# Fitting an antibody Fv to a bacterial disulfide oxidoreductase

The site on this bacterial disulfide oxidoreductase mixes loops rich in threonines and acidic residues with helices that display aliphatic side chains. A binder must replace the water around the polar groups with suitable partners while also fitting the nonpolar surface.

Target: MNNSGPITADMTIAEVLQRYPEAEKTLDKYKLHCVGCEVASLETVAVGAATHGVEDLQELLKDLNAAINS

Starting antibody Fv: VH: EVQLVESGGGLVKPGGSLRLSCAASGFTFSKNWMNWVRQAPGKGLEWVGRIDIKARGYPTDYAAPVKGRFTISRDDSKNTLYLQMNSLKSEDTAVYYCTTNAPQYPGVLRFAYWGQGTLVTVSS VL: QSVLTQPPSVSGAPGQRVTISCTGSSSILNDYTTVYWYQQLPGTAPKLIIYGNDQRPSGVPDRFSASKSGPSASLAITGLQAEDEADYYCQSNDYSRGIKVVFGTGTKVTVL

This is the structural model for those sequences.
Amino acid sequence: MNNSGPITADMTIAEVLQRYPEAEKTLDKYKLHCVGCEVASLETVAVGAATHGVEDLQELLKDLNAAINS
Amino acid sequence: EVQLVESGGGLVKPGGSLRLSCAASGFTFSKNWMNWVRQAPGKGLEWVGRIDIKARGYPTDYAAPVKGRFTISRDDSKNTLYLQMNSLKSEDTAVYYCTTNAPQYPGVLRFAYWGQGTLVTVSS
Amino acid sequence: QSVLTQPPSVSGAPGQRVTISCTGSSSILNDYTTVYWYQQLPGTAPKLIIYGNDQRPSGVPDRFSASKSGPSASLAITGLQAEDEADYYCQSNDYSRGIKVVFGTGTKVTVL
Repeated sequence: MNNSGPITADMTIAEVLQRYPEAEKTLDKYKLHCVGCEVASLETVAVGAATHGVEDLQELLKDLNAAINS
Repeated sequence: EVQLVESGGGLVKPGGSLRLSCAASGFTFSKNWMNWVRQAPGKGLEWVGRIDIKARGYPTDYAAPVKGRFTISRDDSKNTLYLQMNSLKSEDTAVYYCTTNAPQYPGVLRFAYWGQGTLVTVSS
Repeated sequence: QSVLTQPPSVSGAPGQRVTISCTGSSSILNDYTTVYWYQQLPGTAPKLIIYGNDQRPSGVPDRFSASKSGPSASLAITGLQAEDEADYYCQSNDYSRGIKVVFGTGTKVTVL
């Protein structure tokens, strides 16, 4: 059963990290969060995915929600 | 304190052109995505298009019915959003709103602030 | 083009609960999309009343609530009051062809 979590495409990276600090490693894996990358944190998950070459937005969202449900 | 005031609406014949303006105040205009939304009389809301900020090169996107005919631009020095409408058709008749989100979330596509709208009527 | 479908109208007596559905294809309404709701009083611009699927902006009464499950979202108004008579729109964003904004077809709420 796929986890349908509270992290959605329209949340900003900053909002995700504020609400769910445990998502940080997953964001790092997808290159959506790095030390000193403040501009990326103002983007939504969807915009960040498009901007940083993430091909499968649904897989990213699934991974993010899996990270916060453990 | 955020204000958006549209102007430039009026009566125009099919095939004509019209330019709408939206004067903004009460927030840092240059850091916000800006959008146009229209509403034909007695009908629902329809997104027209969006313009992004200078830091990303002002990219635009448009709904299919207006693409190629409408152009969104902005002048950050004047805190003003524009909609250039060319090759107007009767189905473009609508109230046109400029809209944006709260300044803390400039890249989130939801519409926290709306102007009062300006009416465009395309009729023979 | 993607469509978010709402009933054209719903009605209720003062004090009652009404609900408004919003449905769409999986490309626009799924587990990872976000639904927003707007109230439009007659002759006025729309007002954002729900964001983030179920969150209320400051100043919106708690008798407005919303939920989303699968291909469906719903707005509920409890304790219906005369001033709730308005048009209501859902909105989501379509990520399948760039990032396009899609509004629902709209629902007129009538207070009897």

All structures here are predicted, and every binding verdict is computed from their interfaces rather than measured. Residues are numbered sequentially along each chain. Antibody residues are marked heavy-chain or light-chain, and unmarked ones belong to the target. The starting Fv, which the prediction cannot place reliably on the target, is the first running best.

## Light-chain Y36R

For light-chain Y36R, the predicted binding verdict is unfavorable. A flexible cation replaces an aromatic ring in CDR-L1, but neither version docks reliably, so contacts cannot explain the decline. The starting design stays.

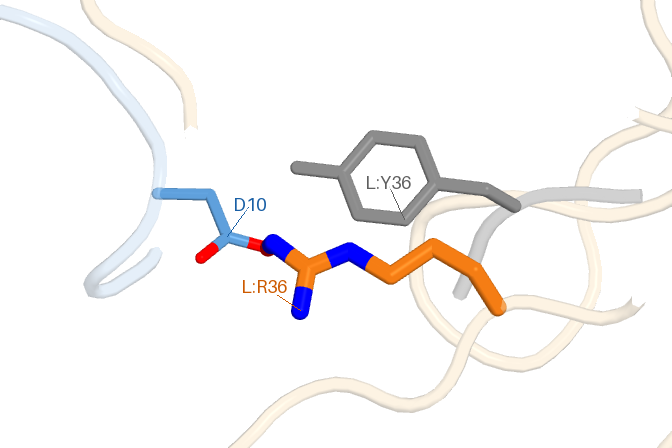
Light-chain Y36R with target D10, showing the old side chain in gray, the new in orange and the target in blue. Only one of the repeated predictions is pictured each time, with dashes for its possible hydrogen bonds; a bond that most other predictions lack is treated as absent in the text.

## Light-chain Y32D

Light-chain Y32D loosens the predicted grip on the target. This CDR-L1 position trades a broad ring for a small acid, again without a trustworthy structure to interpret. The tyrosine is kept.

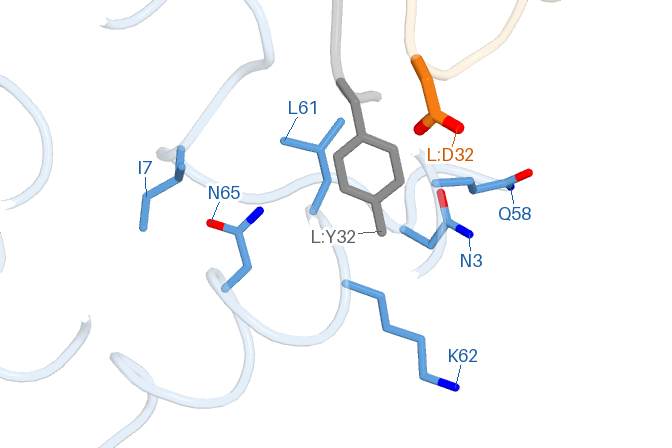
Light-chain Y32D with target N3, I7, Q58, L61, K62 and N65.

## Light-chain D31L and T34D

Modelling light-chain D31L with T34D suggests better binding, and a defined complex emerges. In CDR-L1, light-chain L31 rests against P6, a natural nonpolar pairing. Light-chain D34 hydrogen-bonds to T8 and lies against T8 and D10, although this brings like charges close together.

Either mutation could account for the gain. The candidate becomes the running best with both.

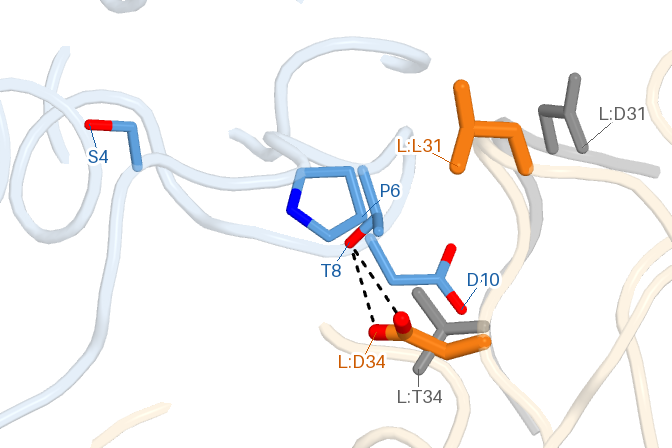
Light-chain T34D and D31L with target S4, P6, T8 and D10.

## Heavy-chain G107F and V108Q, light-chain T33S

Swap in heavy-chain G107F and V108Q with light-chain T33S, and the Fv is predicted to bind far more strongly. In CDR-H3, the glycine only grazed T44, whereas phenylalanine lies against hydrophobic L42. The valine merely brushed D10, T12 and T44, whereas glutamine fits against D10 and T12 and hydrogen-bonds to the D10 backbone. Light-chain S33, like the threonine, just skims T8.

The backbone of heavy-chain L109 now bonds to D10, while light-chain N93 stops doing so. Light-chain D34 gives up its packing against T8, sheds the close approach of like charges and gains hydrogen bonds to the A9 and D10 backbone. This reorganization plausibly underlies the gain, though no single mutation can be credited. All three carry forward.

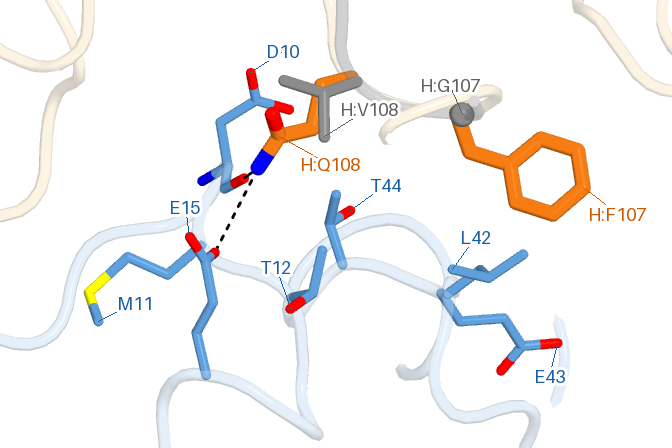
Heavy-chain V108Q and G107F with target D10, M11, T12, E15, L42, E43 and T44.

## Heavy-chain Y105Q, light-chain Y32H

The computed verdict on heavy-chain Y105Q with light-chain Y32H is strongly unfavorable, and the docking becomes uncertain. In the running best, heavy-chain Y105 in CDR-H3 has no lasting target contact. Light-chain Y32, however, bonds backbone to backbone with A9 and lies against L61, K62 and N65. A smaller, more polar histidine may cover that helix poorly, though the mutations are not separated. Neither is kept.

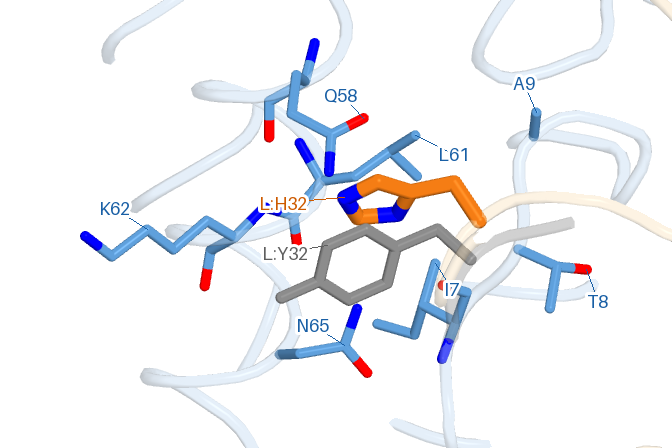
Light-chain Y32H, overlaid on the earlier design's pose, with target I7, T8, A9, Q58, L61, K62 and N65.

## Heavy-chain Y105F, light-chain D34S and Y95T

Heavy-chain Y105F with light-chain D34S and Y95T greatly loosens the modelled grip, leaving no dependable complex. Serine may be too short to reproduce the bonds from light-chain D34 to T8, A9 and D10. In CDR-L3, threonine removes the ring that covered nonpolar A9, A46 and L57. Either loss could matter, as could an indirect effect of the heavy-chain mutation. The running best stands.

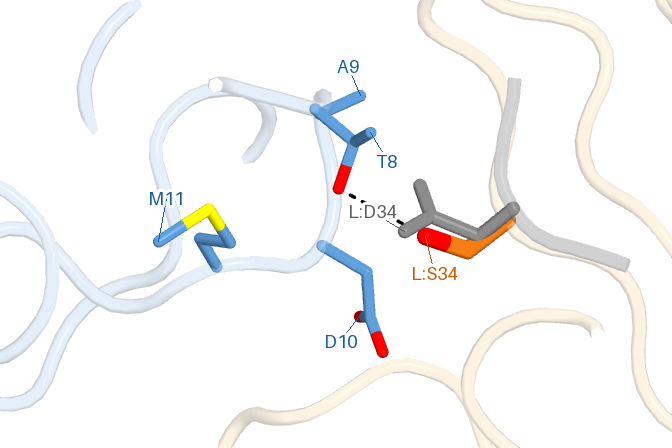
Light-chain D34S with target T8, A9, D10 and M11.

## Heavy-chain F107L

Predictions for heavy-chain F107L suggest much poorer binding. Phenylalanine lay against L42, but leucine settles against charged E43. Hydrophobicity alone appears insufficient here, and the ring's size and flat shape probably matter. Phenylalanine stays.

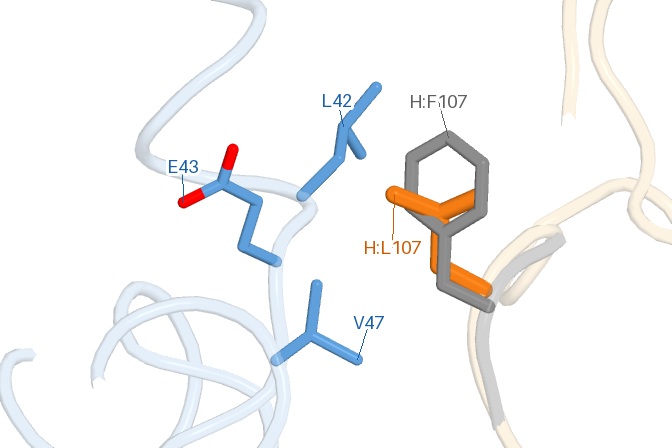
Heavy-chain F107L with target L42, E43 and V47.

## Heavy-chain R56N and Q108V, light-chain L31D

With heavy-chain R56N and Q108V and light-chain L31D, the Fv ends up a far weaker binder in the model. Asparagine in CDR-H2 loses the arginine's salt bridge with E43. Valine, whose side chain cannot hydrogen-bond, leaves D10 and T12 for T44, and the aspartate only brushes P6 and T8.

Heavy-chain F107 also loses L42, heavy-chain L109 loses its bond to D10, and light-chain D34 again sits near the D10 charge. Blame cannot be apportioned, and the candidate is dropped.

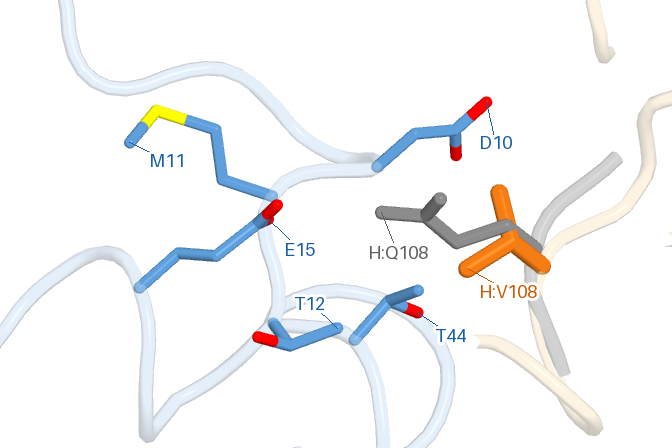
Heavy-chain Q108V with target D10, M11, T12, E15 and T44.

## Light-chain Y32W

Looking at light-chain Y32W, the predicted verdict is sharply unfavorable, with no reliable placement. Tryptophan is aromatic, but may be too bulky to lie along L61, K62 and N65 while the backbone meets A9. Since aspartate and histidine candidates also fare worse, the position seems to need tyrosine's particular shape. Tyrosine remains.

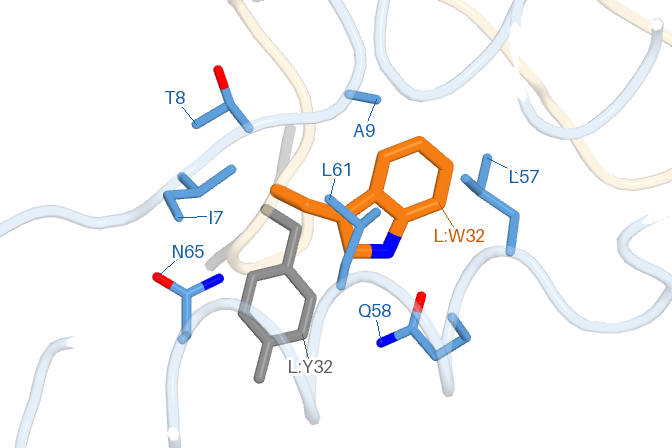
Light-chain Y32W, overlaid on the earlier design's pose, with target I7, T8, A9, L57, Q58, L61 and N65.

## Heavy-chain F107R

Heavy-chain F107R severely weakens the computed grip, and the complex is no longer well defined. Despite the acids nearby, a flexible cation seems a poor substitute for a ring against L42, in keeping with the leucine result. The mutation is discarded.

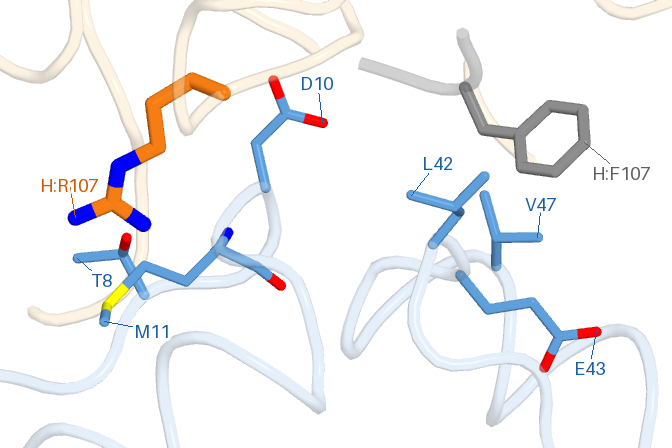
Heavy-chain F107R, overlaid on the earlier design's pose, with target T8, D10, M11, L42, E43 and V47.

## Light-chain L31D and D34V

Modelling light-chain L31D with D34V points to much poorer binding. The new aspartate scarcely reaches P6. Valine touches T8 and D10 but makes none of the former hydrogen bonds, so it probably covers polar groups without satisfying them. Heavy-chain Q108 also loses T12, and heavy-chain L109 its bond to D10. The pair is not kept.

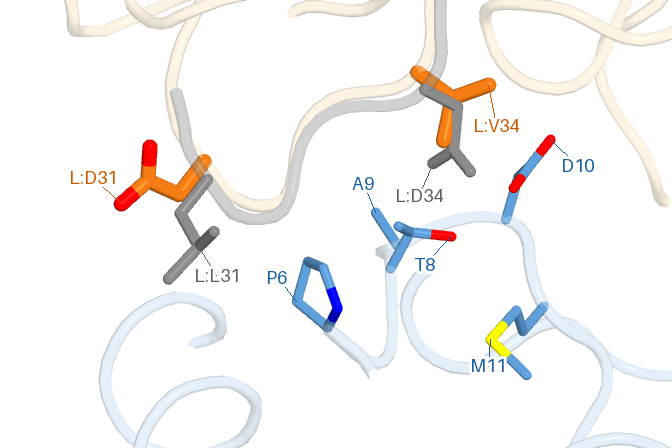
Light-chain D34V and L31D with target P6, T8, A9, D10 and M11.

## Light-chain Y36N

Swap in light-chain Y36N and the Fv becomes a stronger predicted binder. Tyrosine hydrogen-bonded to D10, whereas asparagine has no persistent target contact. Instead, heavy-chain R110 in CDR-H3 forms a salt bridge with D10.

The shorter side chain may make room for this charged partner, which the long arginine tried earlier at light-chain 36 presumably would not. This candidate becomes the running best.

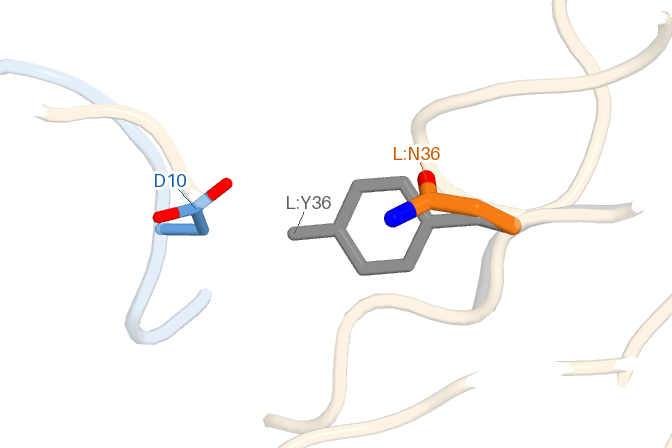
Light-chain Y36N with target D10.

## Heavy-chain F107L, light-chain N30Q

For heavy-chain F107L with light-chain N30Q, the computed verdict is very unfavorable. Leucine now touches both L42 and E43, while glutamine in CDR-L1 loses the asparagine's faint contact with Q58.

Heavy-chain R56 gains V39, and light-chain D34 adds contacts with T8 and D10. Yet D10 loses its packing with heavy-chain Q108, its bond to heavy-chain L109 and its salt bridge with heavy-chain R110. Merely reaching L42 appears not to be enough, and neither mutation is retained.

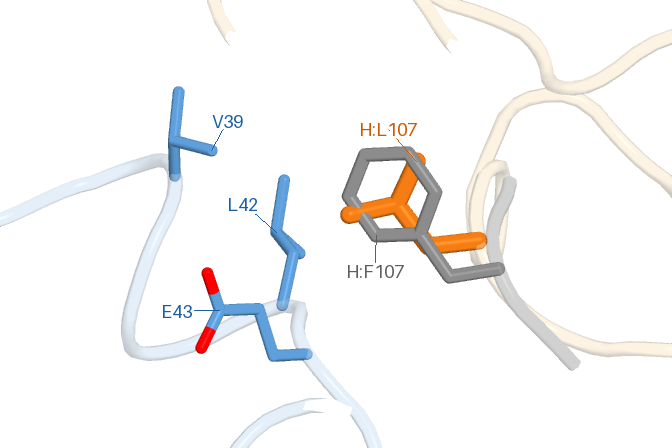
Heavy-chain F107L with target V39, L42 and E43.

## Heavy-chain K31N and Q108V, light-chain N30D

Heavy-chain K31N and Q108V with light-chain N30D leave the predicted grip much looser. Heavy-chain 31, in CDR-H1, has no stable target contact in either form. Valine again abandons D10 and T12 for T44, and heavy-chain L109 and R110 lose their bonds to D10.

Light-chain D30 grazes N3 and Q58, light-chain L31 moves from P6 to Q58, and light-chain Y32 picks up N3 and S4. These new contacts apparently fail to offset the losses, and the running best is unchanged.

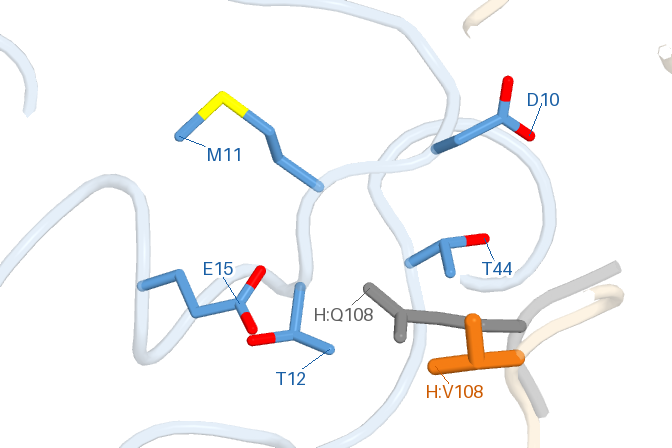
Heavy-chain Q108V with target D10, M11, T12, E15 and T44.

## Heavy-chain L109M

Predictions for heavy-chain L109M suggest roughly unchanged binding. This residue bonds to D10 through its backbone, which methionine does too, probably explaining the tolerance. Light-chain I99 gains A46 while light-chain Y32 loses K62. With no clear advantage, leucine stays.

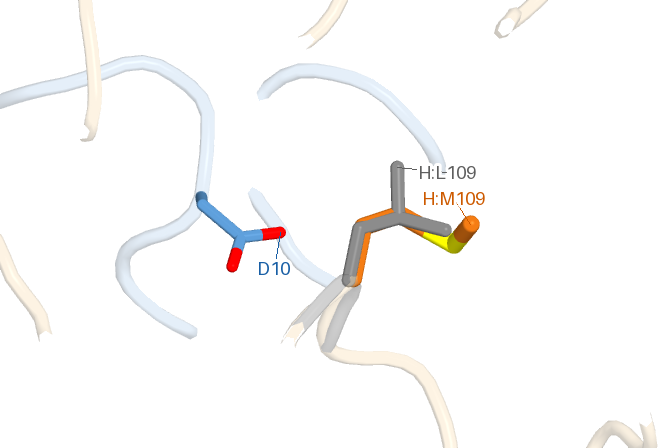
Heavy-chain L109M with target D10.

## Light-chain N30T

With light-chain N30T, the Fv ends up a far weaker binder in the model. Both residues only skim Q58, so their direct contacts do not explain the drop. Neighboring light-chain L31 loses P6, suggesting that branched threonine reshapes the loop. Asparagine is kept.

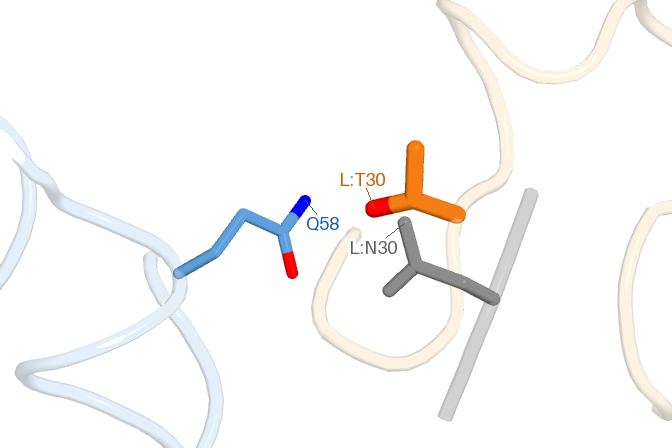
Light-chain N30T with target Q58.

## What the target asks of a binder

The best design overall carries heavy-chain G107F and V108Q and light-chain D31L, T33S, T34D and Y36N. It is predicted to bind far better than the start, through a confidently modelled interface.

Final Fv: VH: EVQLVESGGGLVKPGGSLRLSCAASGFTFSKNWMNWVRQAPGKGLEWVGRIDIKARGYPTDYAAPVKGRFTISRDDSKNTLYLQMNSLKSEDTAVYYCTTNAPQYPFQLRFAYWGQGTLVTVSS VL: QSVLTQPPSVSGAPGQRVTISCTGSSSILNLYSDVNWYQQLPGTAPKLIIYGNDQRPSGVPDRFSASKSGPSASLAITGLQAEDEADYYCQSNDYSRGIKVVFGTGTKVTVL

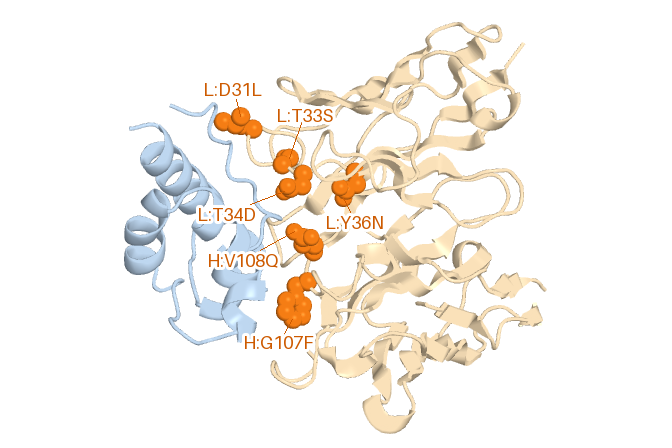
The final complex, with the target in pale blue, the binder in pale orange and side chains that differ from the start as orange spheres.

The predictions favor polar partners around the T8 to T12 loop. Light-chain D34 bonds to T8 and the loop's backbone, while D10 engages heavy-chain Q108, the backbone of heavy-chain L109 and the charge of heavy-chain R110. Short asparagine is preferred to tyrosine at light-chain 36. The other acid, E43, pairs with heavy-chain R56.

Around these bonds, the predictions favor well-fitted rings and nonpolar side chains: heavy-chain F107 and P106 on L42, light-chain L31 on P6, light-chain Y32 along the L61 helix, and light-chain Y95 over A9, A46 and L57. Heavy-chain W33 and light-chain I99 cover V47.

They argue against replacing heavy-chain F107 or light-chain Y32, even with similar residues, and against disturbing light-chain N30 despite its slight contact. On evidence from combined mutations, they also disfavor an acid at light-chain 31 and valine at light-chain 34 or heavy-chain 108, where the target offers hydrogen-bonding partners.